# Substitutions in a minibinder against a transcriptional regulator

The target is a transcriptional regulator, possibly a single domain of it: MEKLTIQEEEVMLYIWSIGDCFVKEIVSKFPDPKPPYTTVASIVNNLKRKGYVAAQRFGNTYQYTPLIKQSEYKRTFMGGVVQNYFANSYKEMVSFFAKEQKISADDLKDIINLIEKGKEK

The starting minibinder is: MSDLSGFSREQIEALARAFARVIAERGPRSQSREDMRRVLRFFYRNGLGERNVEARVDAAVEEIEAEQ

This is the structural model for those sequences.
Amino acid sequence: MEKLTIQEEEVMLYIWSIGDCFVKEIVSKFPDPKPPYTTVASIVNNLKRKGYVAAQRFGNTYQYTPLIKQSEYKRTFMGGVVQNYFANSYKEMVSFFAKEQKISADDLKDIINLIEKGKEK
Amino acid sequence: MSDLSGFSREQIEALARAFARVIAERGPRSQSREDMRRVLRFFYRNGLGERNVEARVDAAVEEIEAEQ
Repeated sequence: MEKLTIQEEEVMLYIWSIGDCFVKEIVSKFPDPKPPYTTVASIVNNLKRKGYVAAQRFGNTYQYTPLIKQSEYKRTFMGGVVQNYFANSYKEMVSFFAKEQKISADDLKDIINLIEKGKEK
Repeated sequence: MSDLSGFSREQIEALARAFARVIAERGPRSQSREDMRRVLRFFYRNGLGERNVEARVDAAVEEIEAEQ
């Protein structure tokens, strides 16, 4: 799963909130002043190239459909953090957060379950 | 639904900062600041449902770097 830039993630979050959508609908989700249509279209084309959305022709425009679920993105993101910063060790992660941040072991089990599903292992 | 929906806003903030602190302590200096931003942004957007998060991310990064 290729990493998203800040702008790509923002647009993808809008796409996940809409579902199947057109660039005009994505633009409408931005606060004023809204970005140019062509700027958003360029970002959506990058998301297509990275495999996050598929395009289907509808007349003179395209409808975009999420190919990667938001839940899959979240799991993969957190799996990378554990791999890179906790030596791929949930025991070390649990020990660190339980000791330093006063987060309960039960709360940490929910986070571990999220991360393990994202790793597909 | 968000897999973080069972956590309070305070818990999500604490988790976000905890992960960012680990990155600050353990990450390569050339990448740690950007990785802190990515993790904080992830939790604020995906956990708290916030859309305009960059000022909040910047503030959190500054606080964590000051702790180092």

All structures and binding effects described here are computed predictions, not measurements.

Variant 1 puts tyrosine in place of Phe42, which sits in the binder's second helix and rests against target Lys74, Phe77 and Met78. Our model estimates that this diminishes binding, so the starting design remains the baseline. The variant has no reliable placement on the target. Tyrosine adds only a hydroxyl, which may be costly to bury among largely nonpolar neighbors.

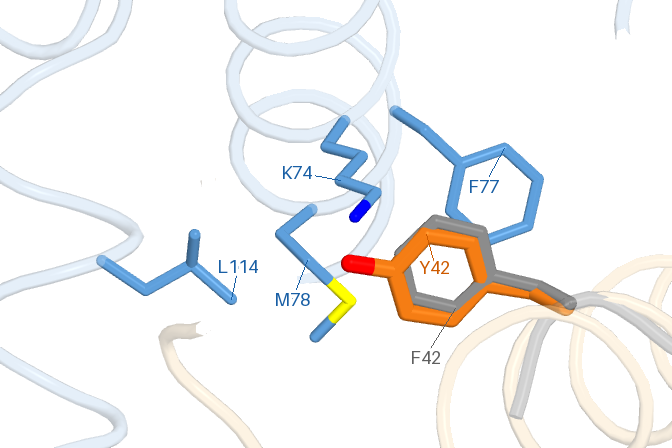
Tyrosine (new side chain, orange) in place of binder Phe42 (old side chain, gray), with target Lys74, Phe77, Met78 and Leu114 in blue. Here and below, any dashes link polar atoms that lie close in one sampled model; the text goes by what most predictions agree on, which may be fewer bonds.

Variant 2 has isoleucine in place of Asp35, a second-helix residue that touches and hydrogen-bonds to target Tyr85. Taken on its own, the substitution is predicted to disfavor binding and is dropped. The modelled complex is too uncertain to show new contacts, but a bulky, branched side chain may fit poorly beside that tyrosine.

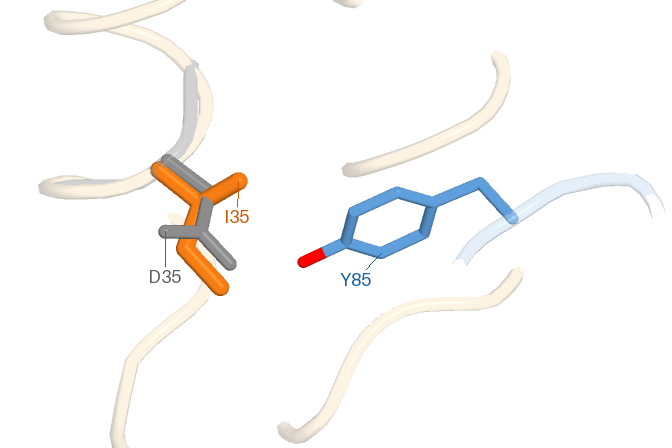
Isoleucine in place of binder Asp35 beside target Tyr85, overlaid on the baseline pose.

Variant 3 carries isoleucine in place of Phe42, the binder ring lying against target Lys74, Phe77 and Met78. Basically, this pushes predicted binding downward, and the baseline stays. No dependable arrangement emerges. Since isoleucine is also nonpolar, the site probably responds to shape as well as greasiness.

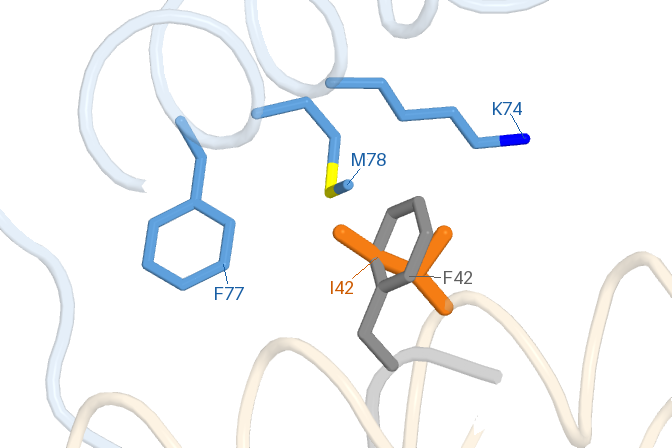
Isoleucine in place of binder Phe42, with target Lys74, Phe77 and Met78.

Variant 4 combines arginine in place of Ser2 with glutamate in place of both Phe19 and Val39. Binder Ser2, in a loop, grazes target Lys74; Phe19, in the first helix, nestles among target Met78, Val81, Phe86, Met93 and Phe97; and Val39, in the second, meets target Phe77. Our model estimates weaker binding, and the set is discarded. The binder's position becomes uncertain. Burying a charge at position 19 is a plausible cause, though the substitutions cannot be judged separately.

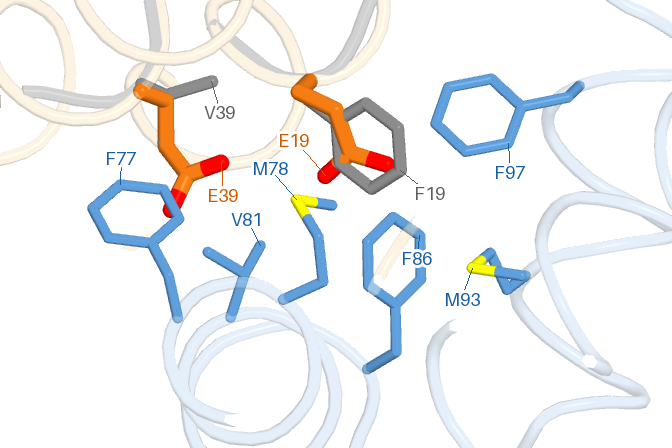
Glutamates in place of binder Phe19 and Val39, overlaid on the baseline pose near target Phe77, Met78, Val81, Phe86, Met93 and Phe97.

Variant 5 sets tryptophan in place of Phe42, beside target Lys74, Phe77 and Met78. Taken alone, it appears to disfavor binding in the model and is not kept. There is no trustworthy complex to inspect, but the larger ring may overfill a space that suits phenylalanine.

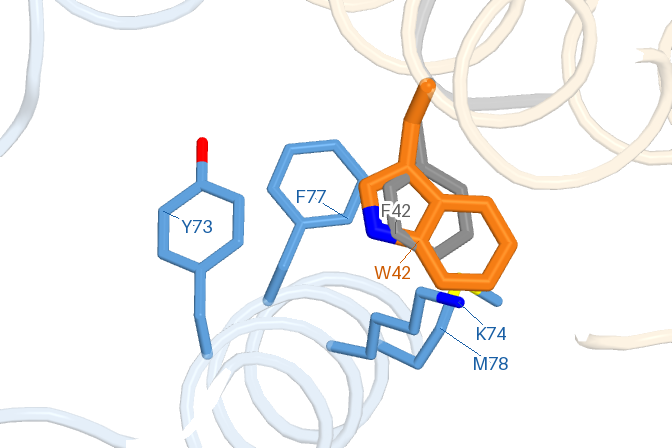
Tryptophan in place of binder Phe42, with target Tyr73, Lys74, Phe77 and Met78.

Variant 6 pairs glycine in place of Asp35, the hydrogen-bond partner of target Tyr85, with methionine in place of Arg51, a loop residue that only brushes target Tyr14. Basically, the pair pushes predicted binding upward and joins the baseline. Binder Met51 lies against target Glu10, Leu13 and Tyr14, while Gly35 hardly reaches target Tyr85. Among other shifts, binder Arg45 gains a hydrogen bond to the backbone of target Ile6, and binder Asn46 one to target Glu9. The added packing may outweigh the lost hydrogen bond, but neither substitution is tested alone.

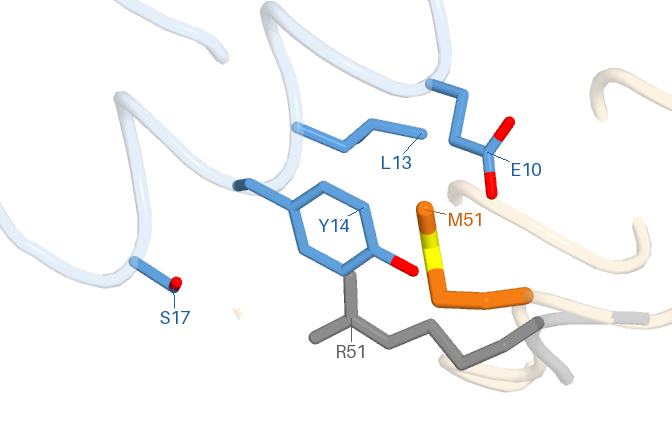
Methionine in place of binder Arg51, with target Glu10, Leu13, Tyr14 and Ser17.

Variant 7 has isoleucine in place of Val39, which touches target Phe77, and arginine in place of Asn46, a second-helix residue hydrogen-bonded to target Glu9, Gln70 and Lys74. Our model estimates greatly diminished binding, so neither is kept. The binder cannot be placed with confidence. Crowding, or repulsion between the arginine and target Lys74, could contribute.

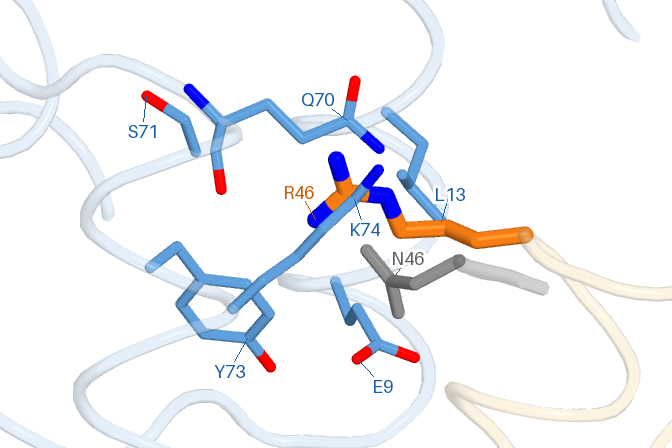
Arginine in place of binder Asn46, overlaid on the baseline pose near target Glu9, Leu13, Gln70 and Lys74.

Variant 8 puts arginine in place of Gln11, which hydrogen-bonds from the first helix to target Asp107. Taken on its own, this is predicted to favor binding and is carried forward. Binder Arg11 forms a salt bridge with that aspartate, and binder Asp3 gains one with target Lys74. A positive charge likely suits this acidic stretch of the target, which also includes Asp106 and Asp110.

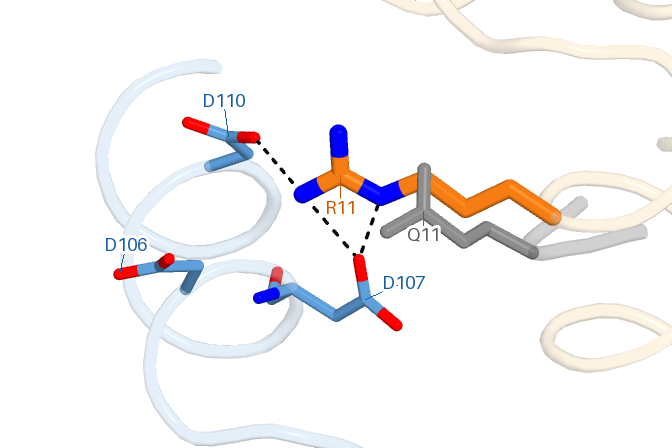
Arginine in place of binder Gln11, with target Asp106, Asp107 and Asp110.

Variant 9 brings leucine in place of Ala18, glycine in place of Phe42 and leucine in place of Arg45. The first-helix alanine touches target Phe97 and Ile103, and the phenylalanine covers target Tyr73, Lys74, Phe77 and Met78. The second-helix arginine forms a salt bridge with target Glu9 and bonds to the backbone of target Ile6. Basically, the set pushes predicted binding far downward and is dropped. No clear binding mode remains, perhaps because a packing ring and a polar anchor vanish together.

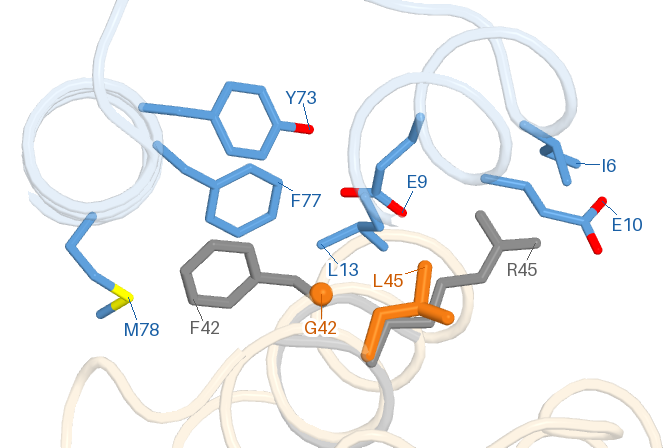
Leucine in place of binder Arg45 and glycine in place of Phe42, overlaid on the baseline pose near target Ile6, Glu9, Phe77 and Met78.

Variant 10 has histidine in place of Asp3, the loop residue salt-bridged to target Lys74. Our model estimates essentially unchanged binding, and the baseline stands. Binder His3 makes no lasting contact with the target, suggesting that the bridge contributes little, as is common for charge pairs on flexible loops.

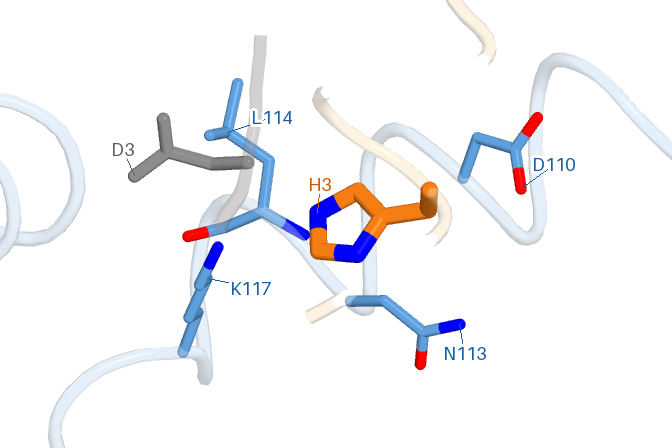
Histidine in place of binder Asp3, with the earlier binder overlaid on the new pose, near target Asp110, Asn113, Leu114 and Lys117.

Variant 11 combines serine in place of Asp3, the partner of target Lys74, with phenylalanine in place of Val39, the neighbor of target Phe77. Taken together, they appear binding-neutral in the model and are not adopted. Binder Ser3 has no steady partner, Phe39 reaches target Met78 and Val81, and binder Phe43 loses its contact with that methionine. The larger side chain may simply trade one patch of packing for another.

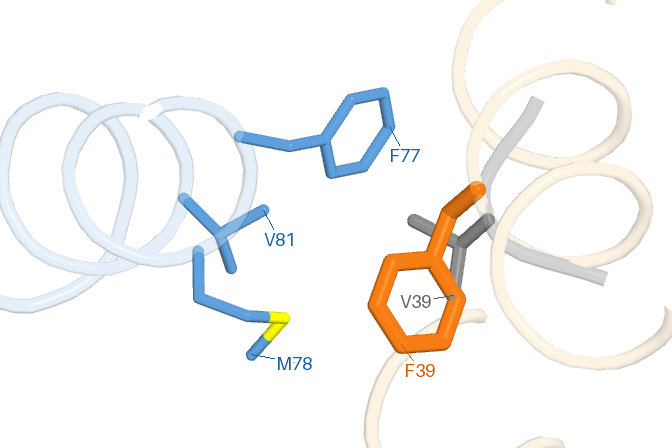
Phenylalanine in place of binder Val39, with target Phe77, Met78 and Val81.

Variant 12 carries isoleucine in place of Leu15, leucine in place of Phe42 and valine in place of Arg45. Binder Leu15, in the first helix, touches target Ile103 and Ile111, while the other two engage the patches around target Phe77 and Glu9, respectively. Basically, the trio pushes predicted binding downward and is set aside. The binder shifts: Ile15 adds target Phe97, and Leu42 keeps most of the ring's neighbors and reaches target Ile115, but Val45 holds on to nothing. Losing the arginine's polar bonds is one plausible cost.

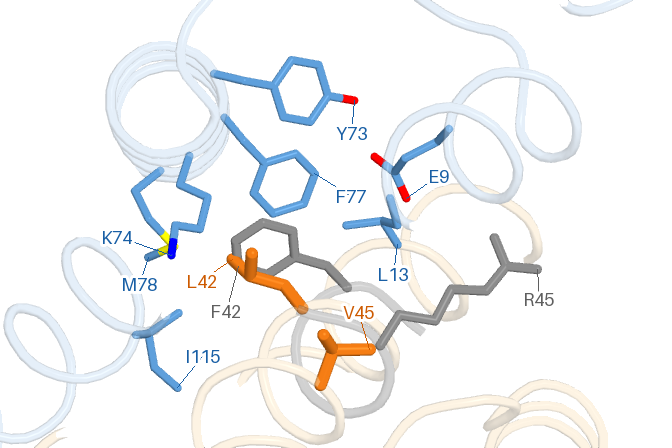
Leucine in place of binder Phe42 and valine in place of Arg45, with target Glu9, Leu13, Phe77, Met78 and Ile115.

Variant 13 has glutamate in place of Arg11, valine in place of Phe19 and asparagine in place of Arg45. The arginines pair with target Asp107 and Glu9, and the phenylalanine fills the cluster around target Met93. Our model estimates sharply diminished binding, so the baseline holds. Without a reliable structure the cause is open, but an acid facing acids, an underfilled cluster and a lost salt bridge could each hurt.

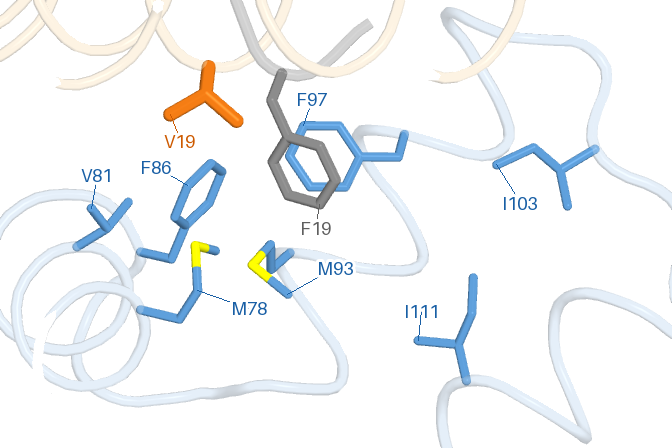
Valine in place of binder Phe19, with target Met78, Val81, Phe86, Met93 and Phe97.

Variant 14 puts phenylalanine in place of Ala18, valine in place of Glu25 and leucine in place of Phe43. In the binder's first helix, Ala18 meets target Phe97 and Ile103, and Glu25 touches target Phe96 near the like-charged target Glu100. In the second, Phe43 meets target Met78. Taken together, the substitutions are predicted to disfavor binding strongly and are dropped. The docking is uncertain. A ring may not fit where alanine sat, outweighing any relief of charge repulsion.

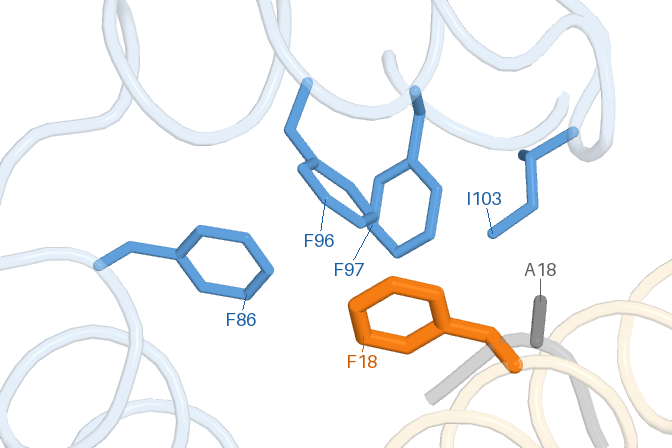
Phenylalanine in place of binder Ala18, overlaid on the baseline pose near target Phe86, Phe96, Phe97 and Ile103.

Variant 15 brings tryptophan in place of Phe7, alanine in place of Gly27 and leucine in place of Asn46. In the binder's loops, Phe7 touches target Asp110 and Gly27 skims target Tyr85, while the helical Asn46 hydrogen-bonds to target Glu9, Gln70 and Lys74. Basically, the set pushes predicted binding far upward, making this the baseline. Binder Trp7 covers target Asp110 and Ile111, Ala27 rests on target Tyr85, and Leu46 fits against target Leu13, Gln70 and Lys74. Binder Arg11 also gains a hydrogen bond to the backbone of target Asp106. Broader nonpolar packing probably repays the asparagine's lost bonds, though no single substitution can claim the gain.

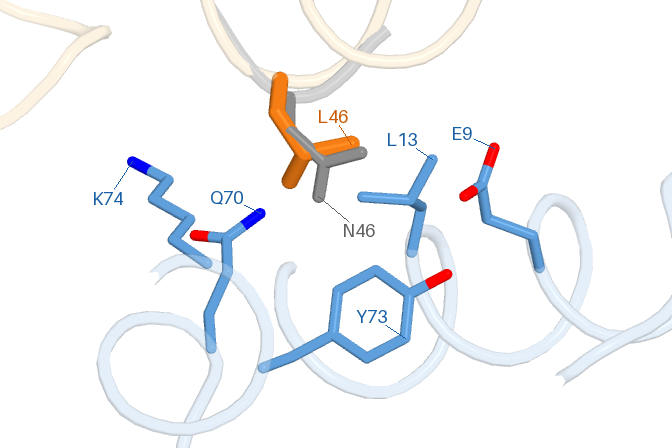
Leucine in place of binder Asn46, with target Glu9, Leu13, Gln70, Tyr73 and Lys74.

Variant 16 has alanine in place of Val22, a first-helix residue facing target Phe86, Phe96 and Phe97. Our model estimates that this boosts binding, and it enters the baseline. Alanine keeps the same neighbors, and binder Arg26 now touches target Phe96. The smaller side chain may let the helix settle more comfortably, and alanine also favors helix formation more than valine does.

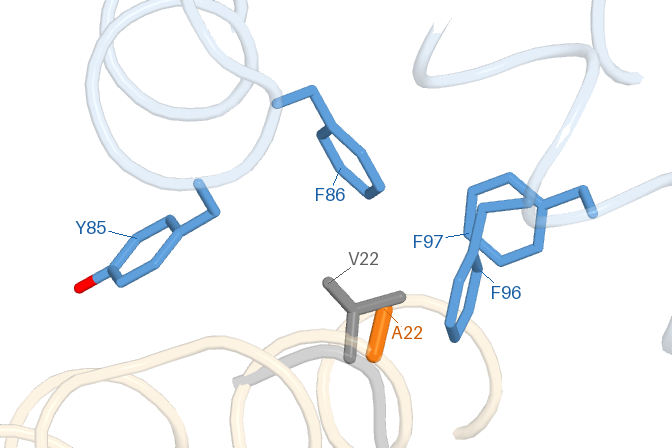
Alanine in place of binder Val22, with target Tyr85, Phe86, Phe96 and Phe97.

Variant 17 combines phenylalanine in place of Leu4, isoleucine in place of Arg41 and lysine in place of Leu46. Binder Leu4, in a loop, touches target Leu114; in the second helix, Arg41 meets target Ile6 and Leu46 meets target Leu13, Gln70 and Lys74. Taken as a group, these appear to disfavor binding heavily in the model and are not kept. No convincing complex forms. Lysine near target Lys74 echoes the arginine of variant 7 and suggests repulsion, but both come with other substitutions.

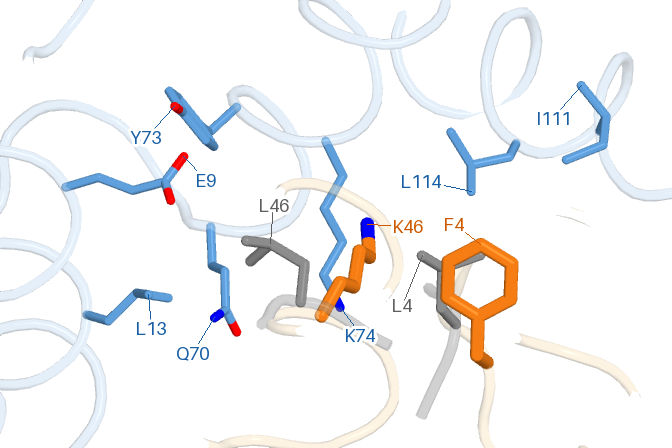
Lysine in place of binder Leu46 and phenylalanine in place of Leu4, overlaid on the baseline pose near target Leu13, Gln70, Lys74 and Leu114.

The best design is variant 16, which is predicted to bind far better than the start. It carries the new residues Trp7, Arg11, Ala22, Ala27, Gly35, Leu46 and Met51: MSDLSGWSRERIEALARAFARAIAERAPRSQSREGMRRVLRFFYRLGLGEMNVEARVDAAVEEIEAEQ

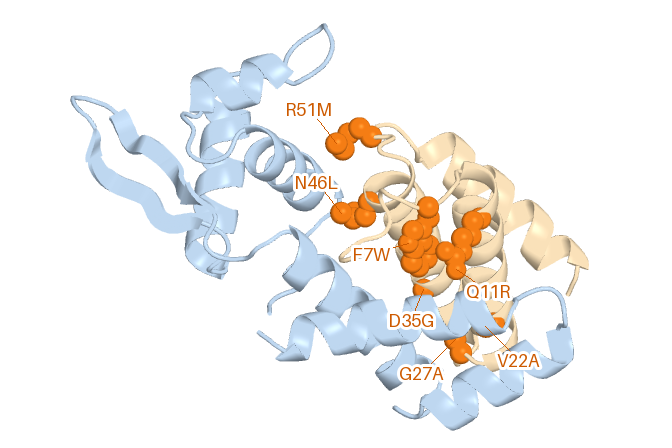
The final complex, with the target pale blue, the binder pale orange and side chains that differ from the start as orange spheres.

The predictions favor a closely fitted nonpolar center. Binder Phe19 occupies the cluster of target Met78, Val81, Phe86, Met93 and Phe97, with binder Leu15 nearby on target Ile103 and Ile111. Binder Phe42, against target Lys74, Phe77 and Met78, is preferred to tyrosine, isoleucine or tryptophan. Small side chains suit binder position 22 and possibly 18.

Around that center, the model favors arginines facing acids: binder Arg11 at target Asp107 and Asp110 and, on less direct evidence, binder Arg45 at target Glu9. It also favors outer packing from binder Trp7, Ala27, Leu46 and Met51, although these are supported only in combinations. The predictions argue against isoleucine at binder position 35 and, more tentatively, against a charged or smaller residue at 19, bulk at 18, an acid at 11 and a positive charge at 46.